# Shaping a minibinder against a four helix bundle protein

The target is a four helix bundle protein from the Bacteroidota/Chlorobiota group.

Target sequence: MYGLTSQIKRAALSIPSNIAEGAGRQSRAEFIRFLYIALGSASELETQLELAYRLGFMEELHAFQIKMSYIKSMLSGLIKSLKS

Starting binder sequence: SEKLRKVRRLARRLRRLRRELFENADDPEEERRILRKIIRVVRRLGRALAKVQDDDDVDDDDKREALRIVRKGLREIQEPILGLVFGEPSDSD

The predicted pose of the binder on its target:
Amino acid sequence: MYGLTSQIKRAALSIPSNIAEGAGRQSRAEFIRFLYIALGSASELETQLELAYRLGFMEELHAFQIKMSYIKSMLSGLIKSLKS
Amino acid sequence: SEKLRKVRRLARRLRRLRRELFENADDPEEERRILRKIIRVVRRLGRALAKVQDDDDVDDDDKREALRIVRKGLREIQEPILGLVFGEPSDSD
């Protein structure tokens, strides 16, 4: 049985996991690559939260969308700053 | 080095904002205000990190340390934000 809740948890955990990935030997270019992956995980989470709301598994979507937009803005801003 | 010290200062400021975010999670207006400050500090931290990485006079250990500081700070700031999405924060360290 496929669980939307499990997908949501996996996507949410992927964001910090990709930031931590490659400890010890990462270059700036590799860090930027993982930040893009984390940004993709954030977008995936947004899509899954929207689906959960449409299917009636969530009562409130707006508060989560606001928090996700701040996460995406932070990641995007850091990527831009690292690229100069 | 001076550039590494700036990375450390900004990381300390980010940790202070992390505490404020956690302490104000129940106040949406304060939460929003703090999140905007966090975004500005993260942008400054990225620029400071780039300056460390581009400086040939900074040794490789200090470059790795600056990168580690930034990654740790980002990871730590996202945990309280994700906790706000799913309720009580999970300790994933």

All structures and outcomes here are computed predictions, with nothing measured in a lab.

## Along the binder's third helix

What happens if the binder's valine 70 goes to phenylalanine and leucine 84 to asparagine? Val70 rests on the target's Phe31, and Leu84 on its Lys67. The modelled interface deteriorates sharply, leaving no reliable bound arrangement. The ring may crowd its neighbours, or the polar asparagine may give up useful packing. The starting design remains the current lead.

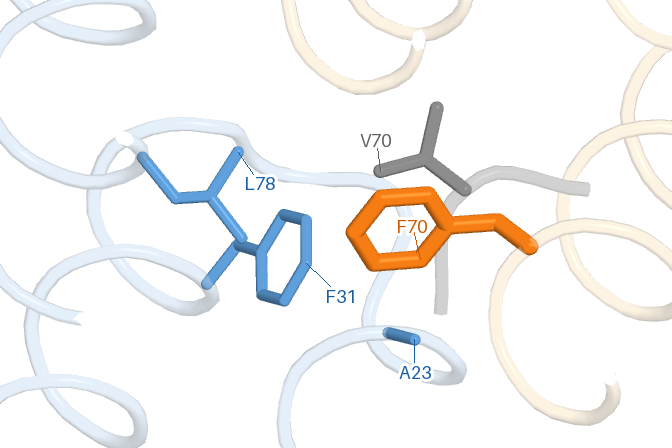
Valine 70 to phenylalanine near the target's Ala23, Phe31 and Leu78, with the old side chain gray, the new one orange and the target's residues blue. Each close-up shows one of several predicted models, with close polar atoms joined by dashes; the discussion ignores those that don't recur across predictions.

How about leucine 67 to phenylalanine with valine 85 to isoleucine? Leu67 touches the target's Gln26 and Phe31, and Val85 its Phe64 and Lys67. The pair is predicted to boost binding greatly and becomes the current lead. Phe67 keeps both partners and adds the target's Ala23 and Ser27, while Ile85 stays on Phe64. A broad ring plausibly covers this patch better, though the two mutations share the credit.

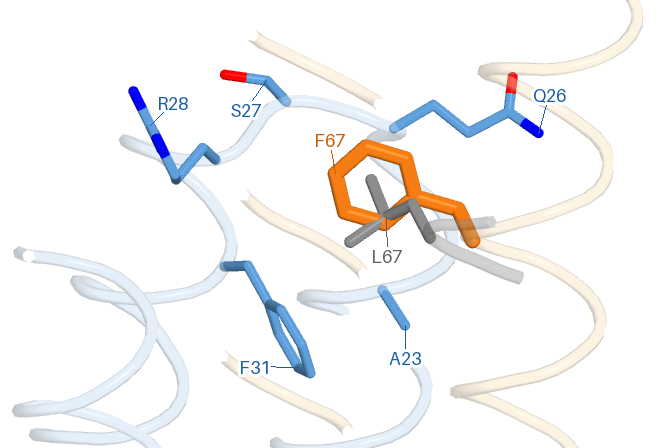
Leucine 67 to phenylalanine beside the target's Ala23, Gln26, Ser27 and Phe31.

Where do leucine 74 to valine and phenylalanine 86 to methionine take the design? Leu74 lies against the target's Ile19 and Leu78, and Phe86 against its Ala12 and Leu13. The modelled interface deteriorates. Val74 reaches only Leu78, and Met86 shifts to Lys9 and Ala12. Valine is probably too short to bridge the target's helices as leucine does.

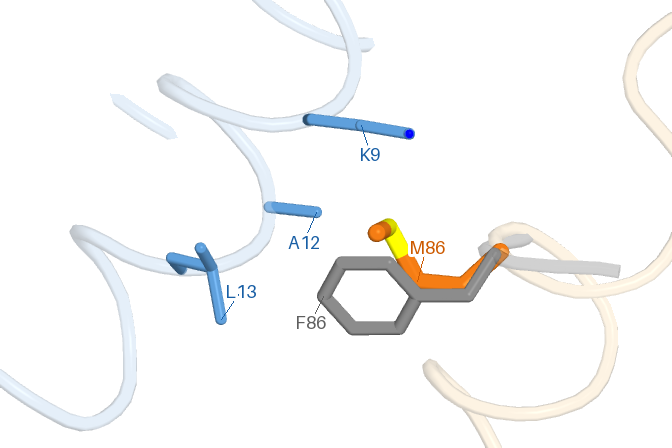
Phenylalanine 86 to methionine by the target's Lys9, Ala12 and Leu13.

What comes of phenylalanine 67 to methionine plus leucine 82 to tyrosine? Phe67 covers the target's Ala23, Gln26, Ser27 and Phe31, while Leu82 meets its Pro16 and Ile71. Predicted binding falls steeply, and the binder cannot be placed with confidence. Methionine lacks the ring's flat face, and tyrosine may be too bulky for leucine's space.

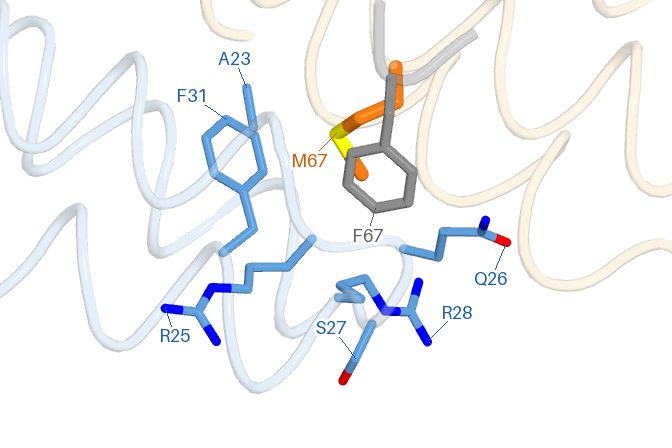
Phenylalanine 67 to methionine near the target's Ala23, Gln26 and Phe31.

## The second helix and its neighbours

How does the binder take arginine 47 to proline, leucine 84 to asparagine and glutamate 88 to histidine? Arg47 leans on the target's Ser81 and Leu84 on its Lys67, while Glu88, in a loop, has no lasting partner. The modelled interface deteriorates badly. Pro47 still touches Ser81, Asn84 moves to the target's Phe64, and His88 stays free. The binder's Arg43 loses its hydrogen bond to the Ser81 backbone, perhaps because proline distorts the helix.

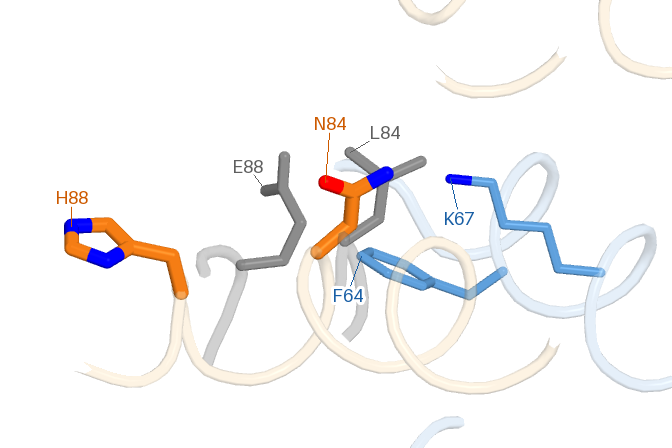
Leucine 84 to asparagine and glutamate 88 to histidine, with the target's Phe64 and Lys67.

What follows from arginine 43 to tryptophan and leucine 74 to alanine? Arg43 lies over the target's Gly77 and hydrogen bonds to the backbone of its Ser81, while Leu74 spans its Ile19 and Leu78. These mutations are predicted to diminish binding severely, and no dependable complex emerges. Tryptophan may not reproduce arginine's polar contact, and alanine likely leaves a hydrophobic hollow unfilled.

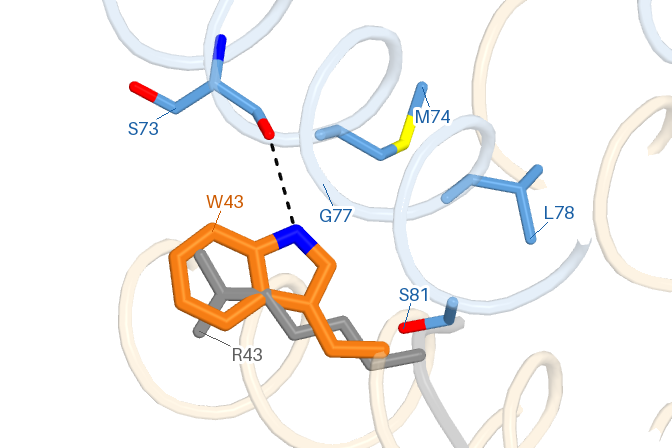
Arginine 43 to tryptophan opposite the target's Met74, Gly77 and Ser81.

What about arginine 32 to phenylalanine together with isoleucine 85 to arginine? Arg32 sits on the target's Tyr70, and Ile85 on its Phe64. The modelled interface deteriorates by a wide margin. Phe32 keeps Tyr70 and adds the target's Ile66, but Arg85 finds no stable contact. A charged group is probably ill suited to the oily surface around Phe64.

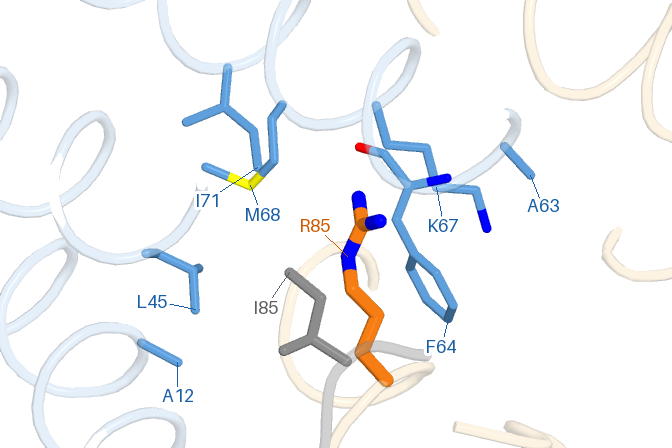
Isoleucine 85 to arginine near the target's Leu45, Phe64 and Met68.

## The target's Gln26 loop and the helices beyond it

What is the effect of arginine 64 to phenylalanine and arginine 71 to lysine? Arg64 touches the target's Gln26 and forms a backbone hydrogen bond with it. Arg71 lies along the target's Ala20 and Ala23, hydrogen bonding to the Ala20 backbone. Predicted binding drops heavily. Phe64 still touches Gln26 and Lys71 just grazes Ala20, with both hydrogen bonds gone. Arginine's reach and broad polar tip may matter more than charge alone.

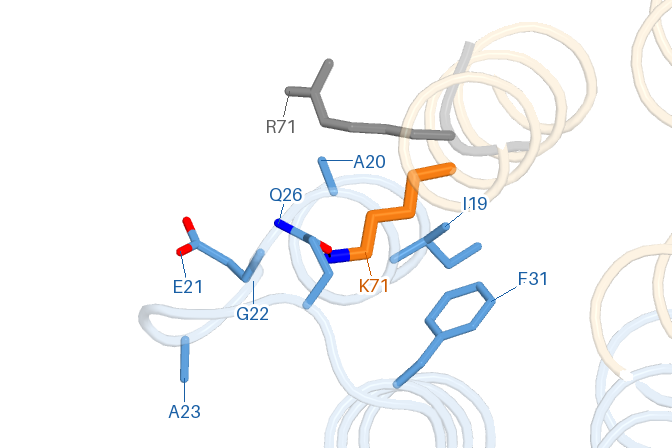
Arginine 71 to lysine beside the target's Ile19, Ala20 and Ala23.

How do valine 42 to phenylalanine, alanine 50 to glutamate and arginine 64 to threonine fare? Val42 nestles against the target's Met74 and Leu78, Ala50 touches its Arg28, and Arg64 holds its Gln26. The modelled interface deteriorates drastically, with no trustworthy placement of the binder. A ring at 42 could push the helices apart, although either other mutation might contribute.

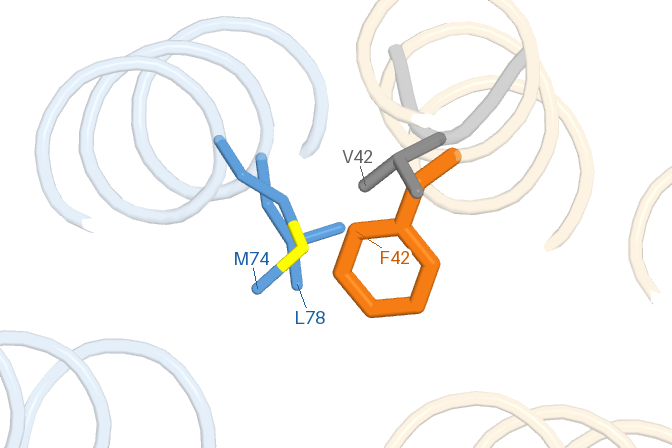
Valine 42 to phenylalanine by the target's Met74 and Leu78, with the variant laid onto the earlier design's pose.

And arginine 36 to glutamate, leucine 74 to proline and serine 92 to tryptophan? Arg36 touches and hydrogen bonds to the target's Tyr70, Leu74 contacts its Ile19 and Leu78, and Ser92 brushes its Phe57. This set is predicted to diminish binding greatly, and the bound arrangement becomes uncertain. Proline is a natural suspect, since it both removes leucine's reach and tends to break helices.

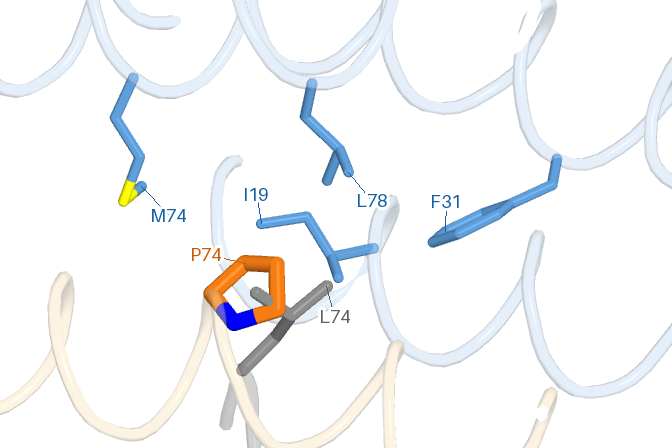
Leucine 74 to proline facing the target's Ile19, Met74 and Leu78.

What do glutamate 31 to asparagine, arginine 64 to glutamine and glutamate 88 to lysine bring? The binder's Glu31 forms a salt bridge with the target's Lys67, Arg64 engages the target's Gln26, and Glu88 has no regular partner. The modelled interface deteriorates markedly, giving no credible complex. Neutral asparagine cannot keep the salt bridge, and glutamine is shorter than arginine, so either loss could be responsible.

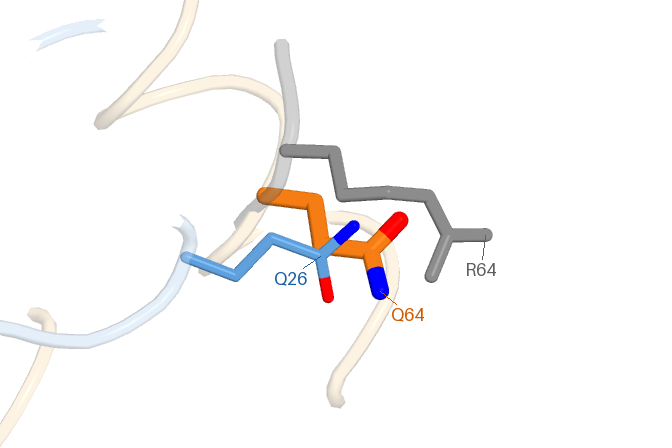
Arginine 64 to glutamine next to the target's Gln26.

## Around the target's Pro16 and Phe31

What happens with arginine 75 to glutamate and glutamine 78 to valine? Arg75 makes no consistent contact, and Gln78 rests on the target's Pro16. The modelled interface improves, and this becomes the current lead. Glu75 brushes the target's Pro16 and Ala20, and Val78 lightly touches its Ile15, Pro16, Ile19 and Met74. The binder's Ile77, Glu79 and Ile81 gain contacts, although Arg64 and Arg71 lose their hydrogen bonds. A compact nonpolar residue at 78 may let the helix settle differently, but neither mutation is tested alone.

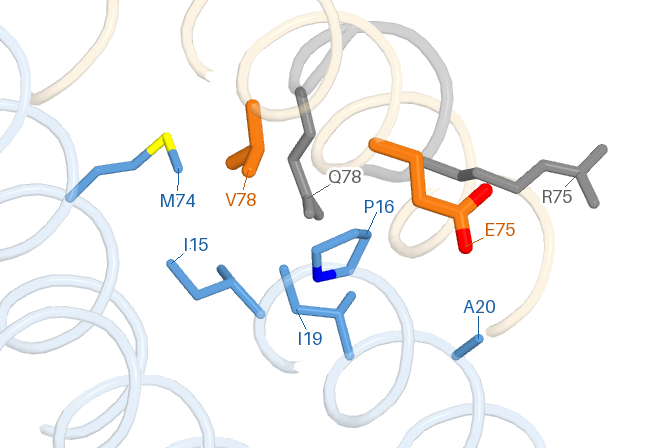
Glutamine 78 to valine and arginine 75 to glutamate, with the target's Ile15, Pro16, Ile19, Ala20 and Met74.

Where do phenylalanine 67 to proline and leucine 82 to isoleucine leave things? Phe67 spreads across the target's Ala23, Gln26, Ser27 and Phe31, and Leu82 now meets its Ala12, Ile15, Pro16 and Ile71. The combination is predicted to diminish binding. Pro67 retains only Ala23, and Ile82 loses Ile71. Uncovering the Phe31 patch seems the likelier cost.

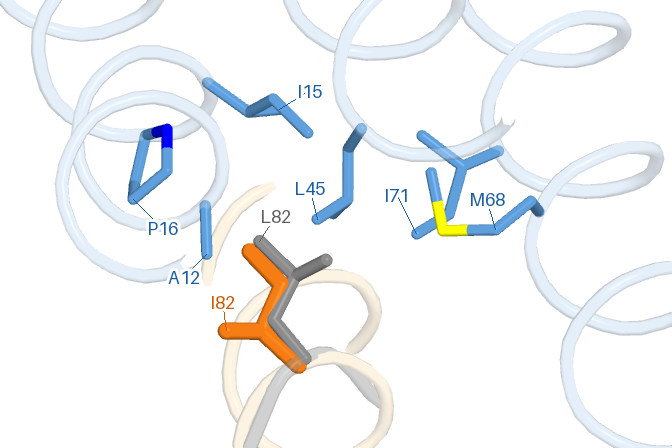
Leucine 82 to isoleucine among the target's Ala12, Ile15, Pro16 and Ile71.

How about isoleucine 39 to alanine, glycine 46 to alanine and isoleucine 85 to leucine? Ile39 contacts the target's Tyr70 and Met74, Gly46 skims its Leu78, Ser81 and Leu82, and Ile85 sits against its Leu45, Leu49 and Phe64. The modelled interface deteriorates strongly. Ala39 hardly reaches its partners, Ala46 presses on Leu78, and Leu85 keeps Phe64 but turns toward the target's Lys67 and Met68. The binder's Arg43, Leu49 and Ala50 all lose contacts, suggesting that the added methyl at 46 may lift the second helix.

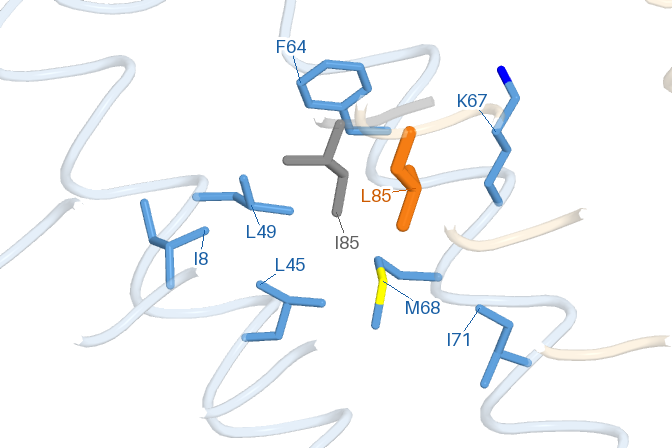
Isoleucine 85 to leucine near the target's Leu45, Leu49, Phe64 and Met68.

What results from alanine 50 to arginine with phenylalanine 67 to leucine? Ala50 touches the target's Arg28, and Phe67 its Ala23, Gln26, Ser27 and Phe31. Predicted binding weakens a great deal. Arg50 leaves Arg28, possibly repelled by the like charge, to touch the target's Leu82 and hydrogen bond to its Ser81 backbone. Leu67 loses Ala23, consistent with the ring giving better coverage.

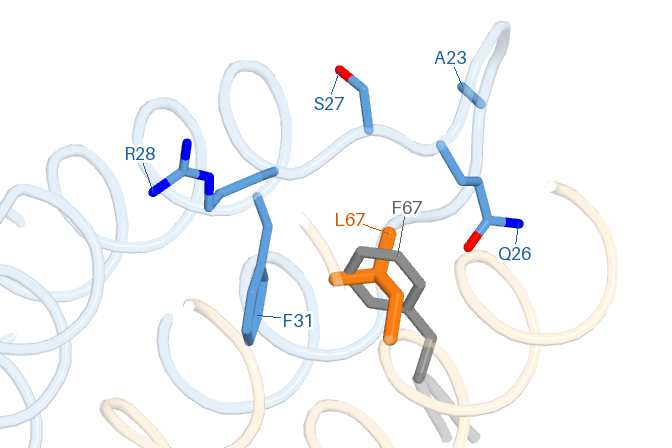
Phenylalanine 67 to leucine beside the target's Ala23, Gln26, Ser27 and Phe31.

## The target's Tyr70 helix and the surface beside it

What do leucine 35 to methionine, arginine 47 to tyrosine and leucine 84 to methionine do together? The old residues touch the target's Tyr70, Ser81 and Lys67, respectively. The trio is predicted to boost binding and becomes the current lead. Met35 reaches the target's Met74 as well as Tyr70, Tyr47 makes a backbone hydrogen bond with Ser81 and touches the target's Ser84, and Met84 stays on Lys67. Wider coverage of this target helix may explain the gain, though no single mutation can claim it.

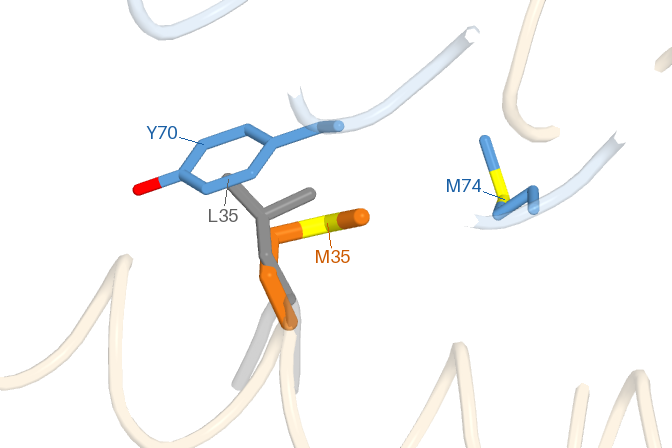
Leucine 35 to methionine against the target's Tyr70 and Met74.

What of leucine 82 to threonine and phenylalanine 86 to valine? Leu82 contacts the target's Ile15, Pro16 and Ile71, and Phe86 its Ile8, Lys9 and Ala12. The modelled interface is essentially unchanged, so the current lead stays. Thr82 touches Ala12 and Ile15, and Val86 touches Lys9 and the target's Leu13. New contacts from the binder's Ile39, Val78 and Ile85 may offset the smaller side chains.

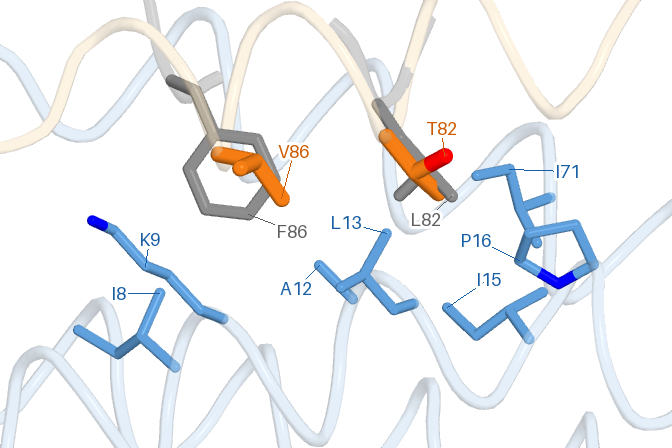
Leucine 82 to threonine and phenylalanine 86 to valine, with the target's Lys9, Ala12, Leu13 and Ile15.

How does methionine 35 to leucine with phenylalanine 67 to arginine play out? Met35 spans the target's Tyr70 and Met74, and Phe67 covers its Ala23, Gln26, Ser27 and Phe31. The modelled interface deteriorates. Leu35 gives up Met74, while Arg67 hydrogen bonds to the backbone of the target's Ala23, Arg25 and Gln26 but leaves Phe31. The new polar contacts apparently do not repay the lost packing.

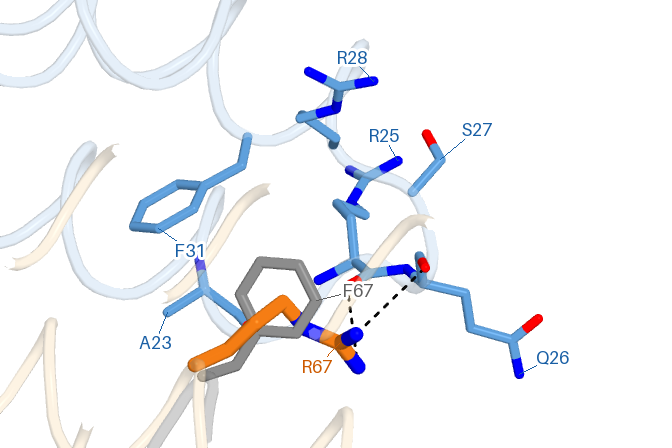
Phenylalanine 67 to arginine near the target's Ala23, Arg25, Gln26 and Phe31.

What happens with arginine 32 to lysine and leucine 74 to glutamate? Arg32 only grazes the target's Tyr70, while Leu74 bridges its Ile19 and Leu78. The pair is predicted to diminish binding. Lys32 remains just as marginal, and Glu74 keeps Leu78 but loses Ile19. Placing a charge among these hydrophobic residues is the probable penalty.

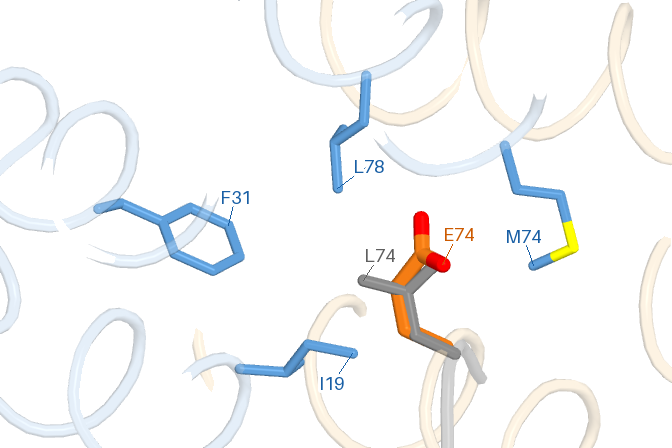
Leucine 74 to glutamate facing the target's Ile19, Met74 and Leu78.

## What this target wants from a binder

The best design carries Phe67 and Ile85, then Glu75 and Val78, then Met35, Tyr47 and Met84 from three successful rounds. Its modelled interface is confident and much improved over the start.

Final binder sequence: SEKLRKVRRLARRLRRLRRELFENADDPEEERRIMRKIIRVVRRLGYALAKVQDDDDVDDDDKREAFRIVRKGLEEIVEPILGMIFGEPSDSD

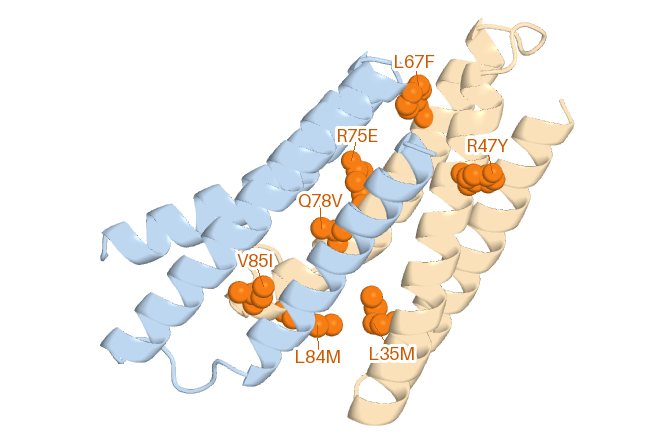
The whole final complex, with the target pale blue, the binder pale orange and side chains that differ from the start as orange spheres.

Because every round combines mutations, the preferences of single positions are inferences. On the binder's third helix, the predictions favor an aromatic ring at 67 over the target's Ala23 and Phe31, leucine at 74 between its Ile19 and Leu78, and isoleucine at 85 against its Phe64. They also favor valine at 70 and 78, a nonpolar residue at 84, and arginines at 64 and 71. Positions 82 and 86 tolerate smaller residues together.

On the second helix, the predictions favor methionine at 35 across the target's Tyr70 and Met74, isoleucine at 39, compact residues at 42, 46 and 50, and Arg43 and Tyr47 beside the target's Ser81. The binder's Glu31 and Asp54 supply salt bridges to the target's Lys67 and Arg28.

The predictions argue against prolines in either helix, bulky rings at 42, 43, 70 or 82, shorter side chains at 74, and charges at 74 or 85. Above all, they favor hydrophobic side chains sized to their pockets, with polar contacts around the edges.